The target is a cupin domain-containing protein from Synechococcales.

Target sequence: MTCARIVTPSQRPAPNRVAGFDIQALISGDEAQAFEAFYTSGNNGTGPAPHCHPWDETFFVIRGPVVFGLGHQEQPIEAGTLLHVPGGERHWWRFEVEGEFLSFTSGRQAAAMYRDLATLRADAPKSEYRAVAIRHGQQARPT

Starting binder sequence: GIPKTKTIKFRFRGYKVSVKIKAKGSSFDVIAKKEDDTKVSKDDLEDVTDEIEVAVEDYLKQNGVNKKVKAKAKSGKNDATATVN

Computed backbone of the complex, before any changes:
């Protein structure tokens, strides 16, 4: 069933904790026809390893700076900035200070992946994180 | 034609890395070095090594060479080498 949604801060679901940062699925699964939406927050140098996936991902930084990696460059991205990563393009981010961003992913794969990743212990080997991500179409590098 | 020698510089998780690629006929010698004395942590070693491989593969692909790159590095060292196949 699809209908209009308002998700206030108090209505956000419990976060999926992935490798030390938090991801809250705002619009996902059966609610999503074209894209899913997430609120992501972190600190303390946390962030994913570089990765790519077939879906588009667009970020809008709410509280920054957040360091984003594209290609072979990293740069701090300030609040109010939109960043669009086309499907297949390798990217990452890092929360060197408290940071928050909204993100949108095309299709319906990302929320399920984040939920599965959140079942792993924080100290699980990186190979285990990669194995889970691969099952959902996210890879460390393009093929 | 691919240049005989190419240096690629990148930053990753605060590390500054310089990668030198030397074309030798149909093969390539690759040496990656940190530009400063900071050590790559044990937790970051695999990821930095992956970044070296990706940087070399991307450069080669941009120049029409589709070869796999495997880099080797040791914790506490400033150098890594890579094999291009």
């Amino acid at each position: 069933m699809t209908c209009a949604r308002i998700v206030t801060p108090s209505q956000r679901p419990a976060p999926n904790r992935v490798a030390g940062f938090d991801i809250q699925a705002l619009i996902s699964g059966d609610e999503a026809q074209a894209f899913e939406a997430f609120y992501t927050s972190g600190n303390n140098g946390t962030g994913p390893a570089p990765h790519c996936h077939p879906w588009d991902e667009t970020f809008f930084v709410i509280r920054g700076p957040v360091v984003f990696g594209l290609g072979h460059q990293e740069q701090p991205i300030e609040a109010g900035t939109l960043l669009h990563v086309p499907g297949g393009e390798r990217h990452w981010w890092r929360f060197e200070v408290e940071g928050e961003f909204l993100s949108f992913t095309s299709g319906r794969q990302a929320a399920a992946m984040y939920r599965d990743l959140a079942t792993l212990r924080a100290d699980a080997p990186k190979s285990e994180y990669r194995a889970v991500a691969i099952r959902h179409g996210q890879q460390a590098r393009p093929t | 034609g691919i240049p005989k020698t190419k240096t690629i510089k990148f930053r990753f998780r605060g590390y500054k890395v310089s990668v030198k690629i030397k074309a030798k006929g149909s093969s390539f010698d690759v040496i990656a070095k940190k530009e400063d004395d900071t050590k790559v942590s044990k937790d970051d070693l695999e990821d930095v090594t992956d970044e070296i491989e990706v940087a070399v593969e991307d450069y080669l692909k941009q120049n029409g060479v589709n070869k796999k790159v495997k880099a080797k590095a040791k914790s506490g060292k400033n150098d890594a080498t890579a094999t291009v196949n």

Every structure and binding outcome described here is predicted by computation, not measured.

The first variant combines F10->N in the binder's first strand with V54->W in its first helix, and the predicted interaction is essentially undisturbed. Neither this variant nor the start can be placed reliably on the target, so contacts offer no explanation. Neither replacement is kept.

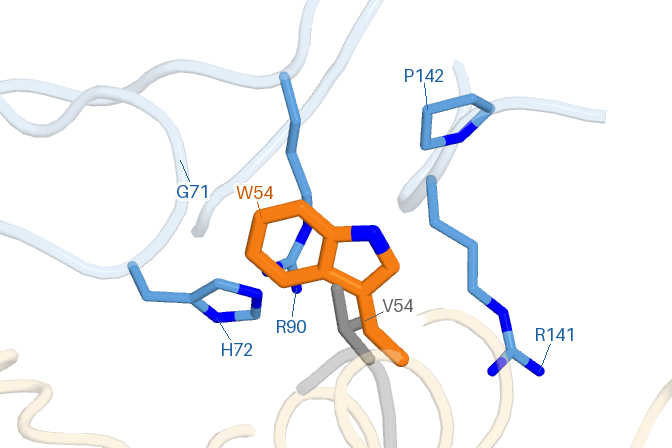
V54->W, with the old side chain in gray, the new one in orange, and target residues including H72, R90 and R141 in blue. Here and below, any dashes link polar atoms that lie close in one sampled model; the description keeps to bonds found in a majority of the models.

With D43->Q and A55->M introduced into the helix, the computed affinity holds steady. In this model Q43 grazes target K126 and M55 rests against target H72, but these contacts bring no clear advantage, and the start remains the best design so far.

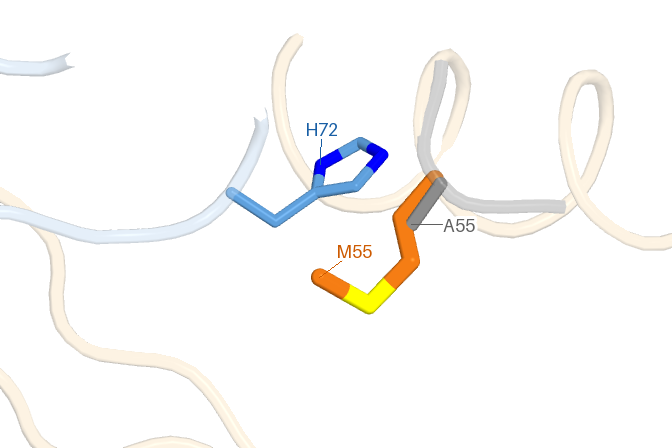
A55->M beside target H72.

Modeling suggests that, upon F10->N alone, the binder loses affinity. W54 may have offset this cost in the first variant, though without a dependable pose that is only a guess. F10 stays.

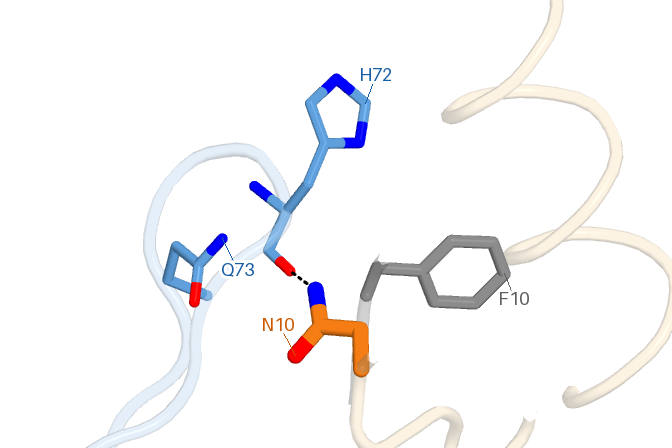
F10->N with target H72 and Q73.

Due to F10->Y in the strand and E53->K in the helix, the predicted interaction is undermined. One replacement adds a hydroxyl and the other reverses a charge, but the binder's placement is again too uncertain to tell which matters. Both are dropped.

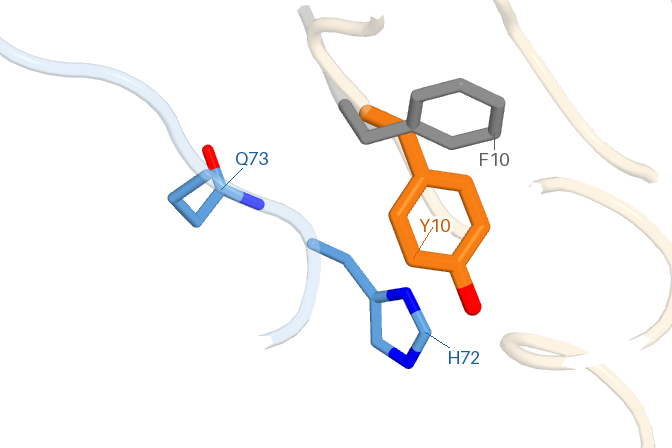
F10->Y with target H72 and Q73.

With D50->E introduced into the helix, the predicted affinity rises sharply. The binder now takes a well-defined position, with E50 forming salt bridges to target R130 and R141 and lying against the latter. Glutamate has the same charge as aspartate but is one methylene longer, which probably lets it reach both arginines. This becomes the best design so far.

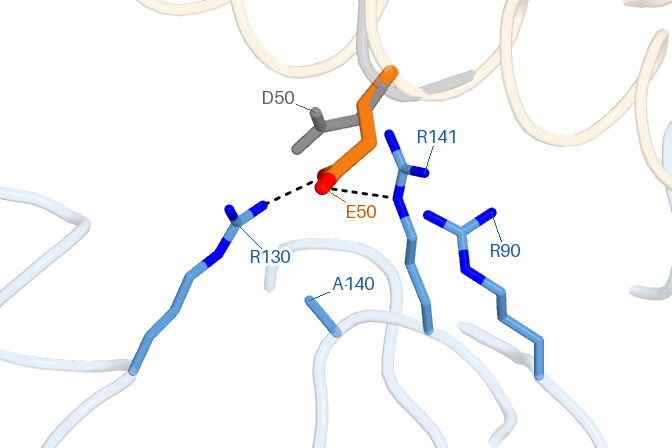
D50->E among target R90, R130, A140 and R141.

Modeling suggests that, upon E53->P, the binder loses much of its affinity. E53 lies against target R141 and pairs with its charge, whereas the proline variant has no reliable pose. Proline removes the acid and lacks the backbone NH needed for helical hydrogen bonding, so it may also distort the helix that presents E50. E53 is retained.

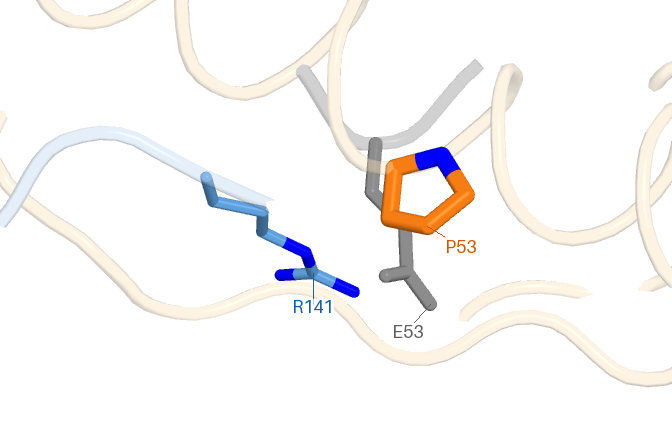
E53->P beside target R141.

Due to F10->V and F12->Y in the first strand, the predicted interaction is reinforced. F10 rests on target H72, while the smaller V10 only brushes H72 and Q73. Y12 keeps an aromatic ring against target P50 and W92. Elsewhere, binder E51 leaves target P50 and hydrogen-bonds to H72, binder A55 settles against that histidine, and binder R11 meets target Q73. Less bulk at position 10 may give the helix better access to H72, but the two effects cannot be separated. Both replacements are carried forward.

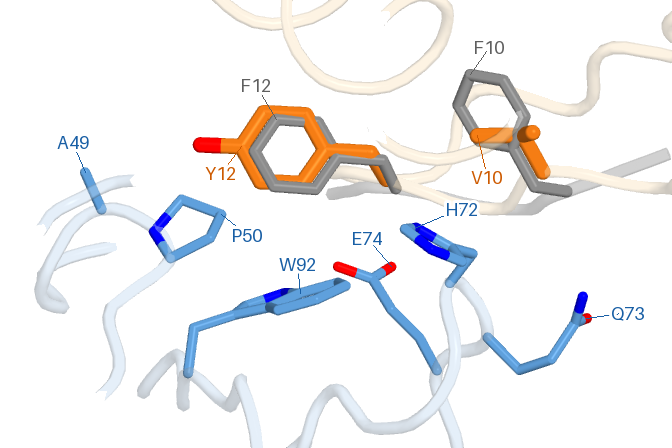
F10->V and F12->Y with target P50, H72, Q73 and W92.

With R13->W and G14->Y introduced into the loop after that strand, the computed affinity falls steeply. Both original residues hydrogen-bond through their backbones to target E74, and R13 lies against target R94 despite their like charges. The variant removes that repulsion yet has no dependable pose, perhaps because two large rings do not fit the loop's shape. It is set aside.

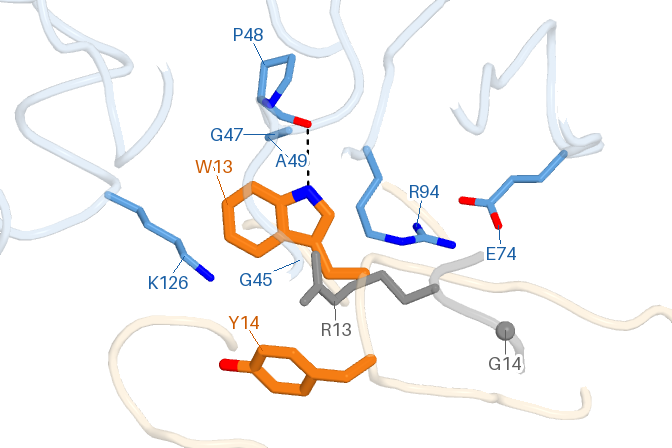
R13->W and G14->Y with target residues including E74 and R94.

Modeling suggests that, upon R11->N in the strand and D47->Q in the helix, the binder gains affinity. N11 preserves the backbone pairing with target H72 and the contact with Q73, and replaces packing against target E74 with a hydrogen bond to its backbone. D47 forms a salt bridge with target K126, whereas the longer, neutral Q47 hydrogen-bonds to both K126 and R130 and touches target P50.

The helix contacts also rearrange: binder E51 and V54 give up target H72 and gain P50 and P142, respectively, while binder D58 comes to rest on H72. Either replacement could be responsible, and both enter the best design so far.

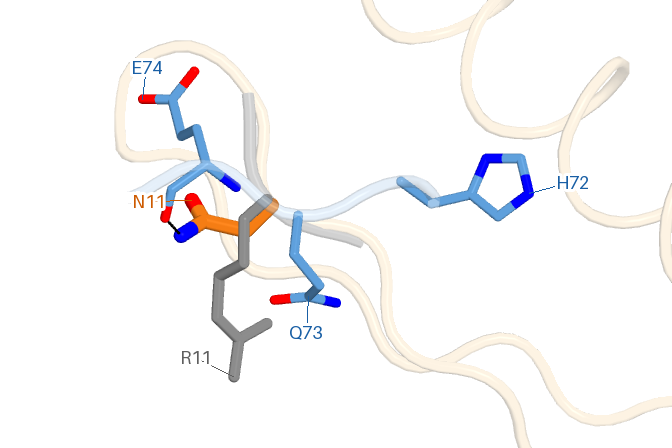
R11->N alongside target H72, Q73 and E74.

Due to E50->Y and K61->R in the helix, the modeled interaction is undermined. Y50 lies against target A140 and R141 but cannot reproduce the glutamate's salt bridges, which here involve target R90, R130 and R141. R61 loses the lysine's hydrogen bond to the backbone of target T143 and only skims P142. Removing an acid from among three arginines is the likelier cause, though it is not tested alone. Neither replacement is kept.

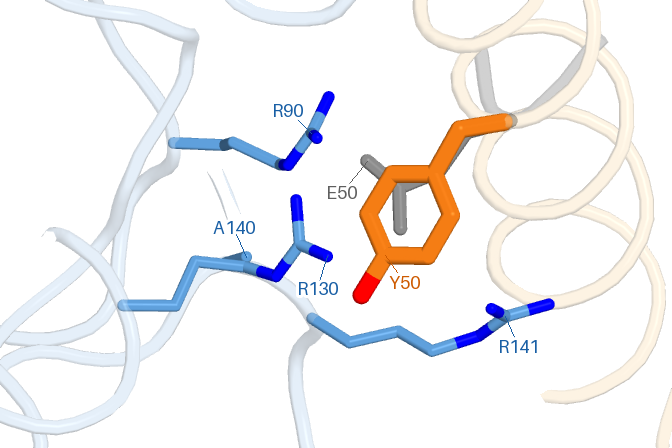
E50->Y among target R90, R130, A140 and R141.

With E51->T introduced into the helix, the predicted affinity holds steady. E51 touches target P50 and forms a salt bridge with R90; threonine hydrogen-bonds to that arginine and contacts target H72. Binder E50 loses target R141, but binder N11 gains a backbone pairing with target E74. The exchanges appear to balance, and E51 stays.

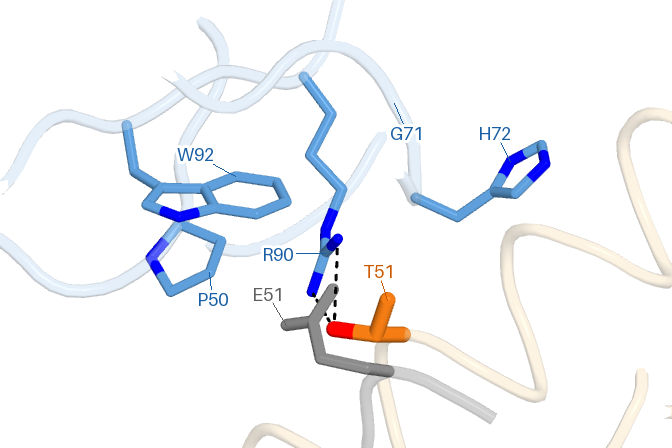
E51->T with target P50, H72, R90 and W92.

Modeling suggests that, upon N11->K, the binder retains its affinity. Lysine leans on target E74 instead of hydrogen-bonding to it, while the backbone pairing with target H72 persists. That pairing needs no particular side chain, which may explain the tolerance. N11 is kept.

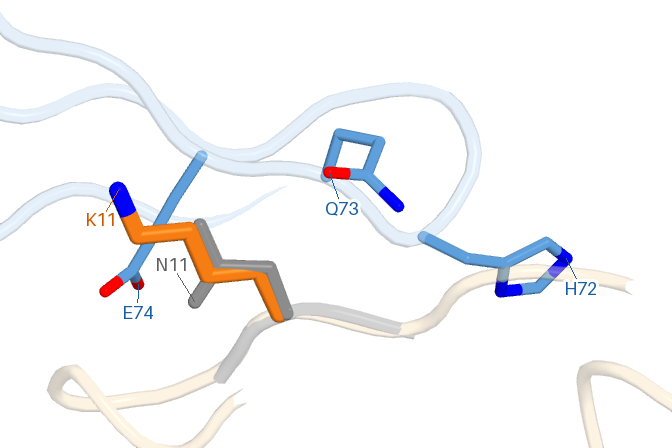
N11->K alongside target H72, Q73 and E74.

After E57->Y in the helix, the predicted interaction is undisturbed. A salt bridge to target R141 gives way to packing against target P142. Binder E50 and E53 also serve that arginine, so a third acid may be dispensable. With no clear gain, the replacement is not adopted.

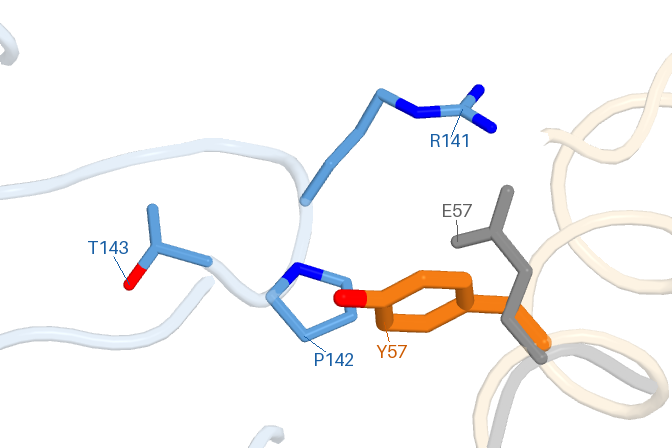
E57->Y near target R141, P142 and T143.

With K9->G and N11->T introduced into the strand, the computed affinity stays about level. Glycine makes the same backbone hydrogen bond to target Q73 as lysine. T11 still pairs with the backbone of target H72, and now hydrogen-bonds to Q73 and rests on E74. This stretch again seems to rely mainly on its backbone. The best design so far is unchanged.

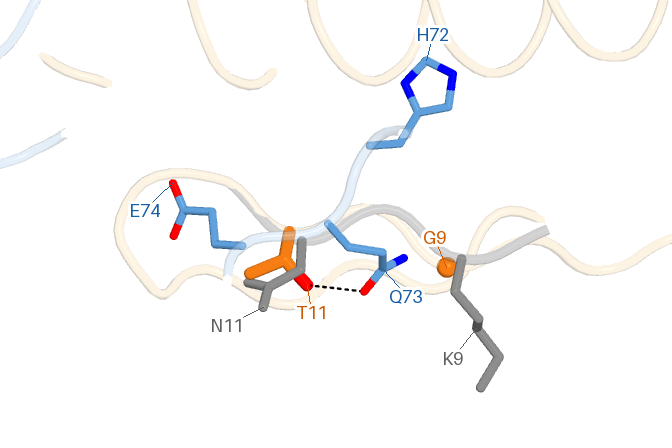
K9->G and N11->T alongside target H72, Q73 and E74.

Modeling suggests that, upon G14->Y in the loop and E53->Y in the helix, the binder loses a great deal of affinity. Y14 hydrogen-bonds to target E96, but the glycine's backbone bond to target E74 is gone. Y53 hardly reaches target R141, with which the glutamate forms a salt bridge. Either loss could account for the result, and both replacements are discarded.

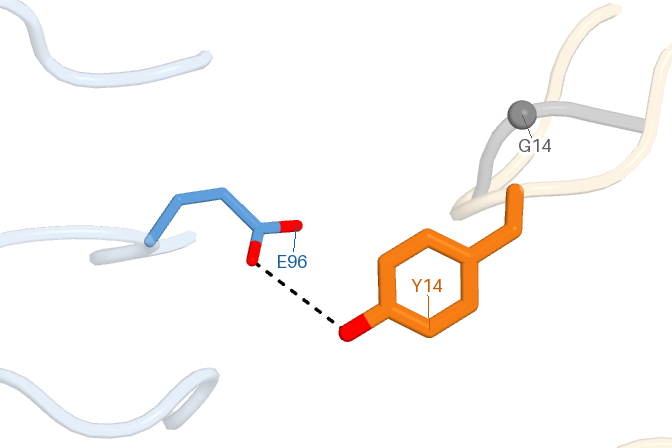
G14->Y beside target E96.

Due to Y12->H and E51->V, the predicted interaction is severely undermined. H12 still lies against target P50 and W92, and even adds a hydrogen bond to the tryptophan. V51 contacts target H72 but has no link to target R90. Since the similarly sized threonine keeps a hydrogen bond to R90 and is tolerated, losing that polar contact may matter, although the smaller, more polar ring at position 12 could also contribute. Y12 and E51 remain.

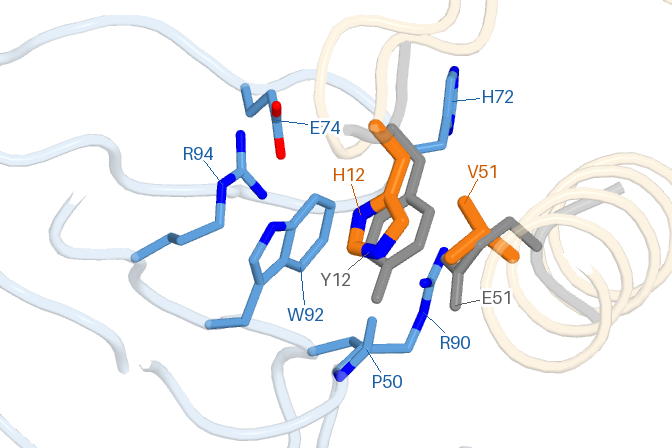
Y12->H and E51->V with target P50, H72, R90 and W92.

With V54->Y introduced into the helix, the modeled affinity holds steady. Tyrosine keeps the valine's contacts with target R90, R141 and P142 and extends to H72. Binder E50 loses target R141, while it and binder E46 gain salt bridges to target K126. The site appears to accommodate a ring without benefiting from it, so V54 stays.

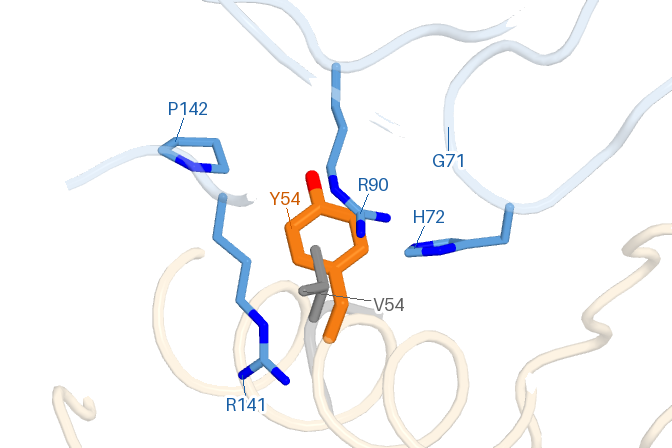
V54->Y among target H72, R90, R141 and P142.

Modeling suggests that, upon Y12->F and G14->L, the binder loses much of its affinity. Residue 12 leaves target P50 and W92 and only grazes target K126, which implies a shifted pose. L14 loses the backbone bond to target E74 and finds no lasting partner. Phenylalanine sits against P50 and W92 in an earlier design, so suspicion falls mainly on replacing the glycine. The variant is dropped.

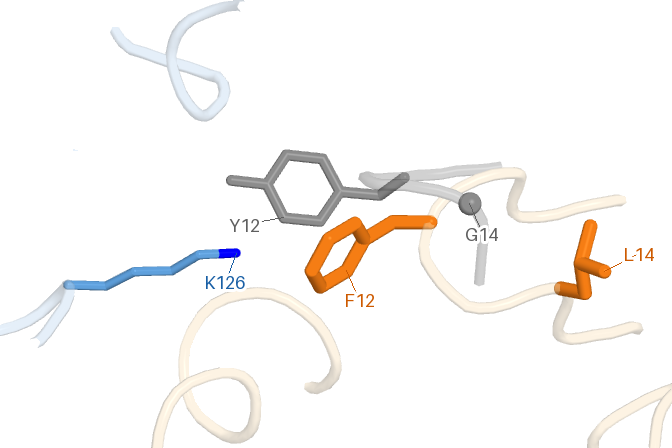
Y12->F and G14->L with target K126, the old binder overlaid on the new pose.

Due to D58->P and K61->Q late in the helix, the predicted interaction is greatly undermined. D58 rests on and hydrogen-bonds to target H72, and K61 bonds to the backbone of target T143; neither new residue keeps a stable contact. Proline may also deform the helix, though its share of the loss is not isolated. Neither replacement is kept.

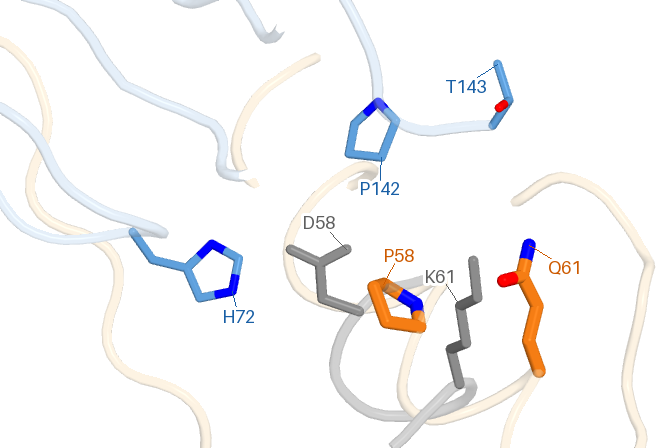
D58->P and K61->Q with target H72, P142 and T143.

The best design overall carries F10->V, R11->N, F12->Y, D47->Q and D50->E. It has a confidently modeled interface and is predicted to bind far better than the start.

Final binder sequence: GIPKTKTIKVNYRGYKVSVKIKAKGSSFDVIAKKEDDTKVSKDDLEQVTEEIEVAVEDYLKQNGVNKKVKAKAKSGKNDATATVN

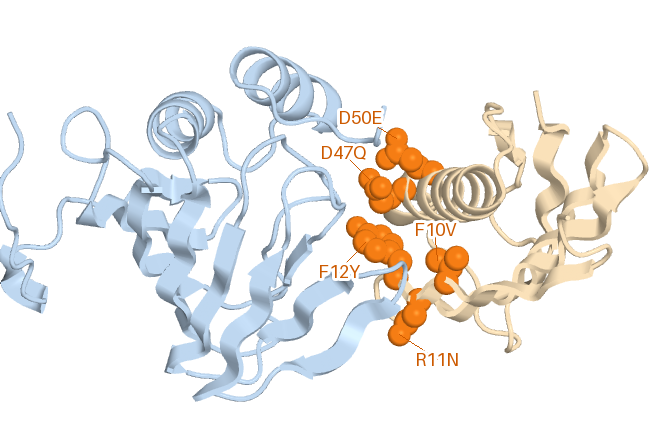
The final complex, with the target in pale blue, the binder in pale orange and the side chains that differ from the start as orange spheres.

Against this target, the predictions favor an acidic helix facing target R90, R130 and R141. Glutamate at binder position 50 has the clearest support, far outperforming aspartate. Around it, they favor glutamate at 53, a polar partner for target R90 at 51 (glutamate or threonine), and valine or tyrosine for packing at 54, while 57 accepts glutamate or tyrosine. Binder Q47, D58 and K61 add hydrogen bonds, though each is tested only alongside another replacement.

On the binder's strand, the predictions favor backbone hydrogen bonds from positions 9 and 11 to target H72 and Q73, with some freedom of side chain. They also favor valine at 10 together with tyrosine at 12, whose ring lies against target P50 and W92. Glycine is the safest choice at binder position 14, next to target E74, as every variant with a bulky residue there fares far worse, albeit always with a second replacement. The other changes to avoid are proline within the helix and replacements that strip the polar contacts from binder positions 50, 51 and 53.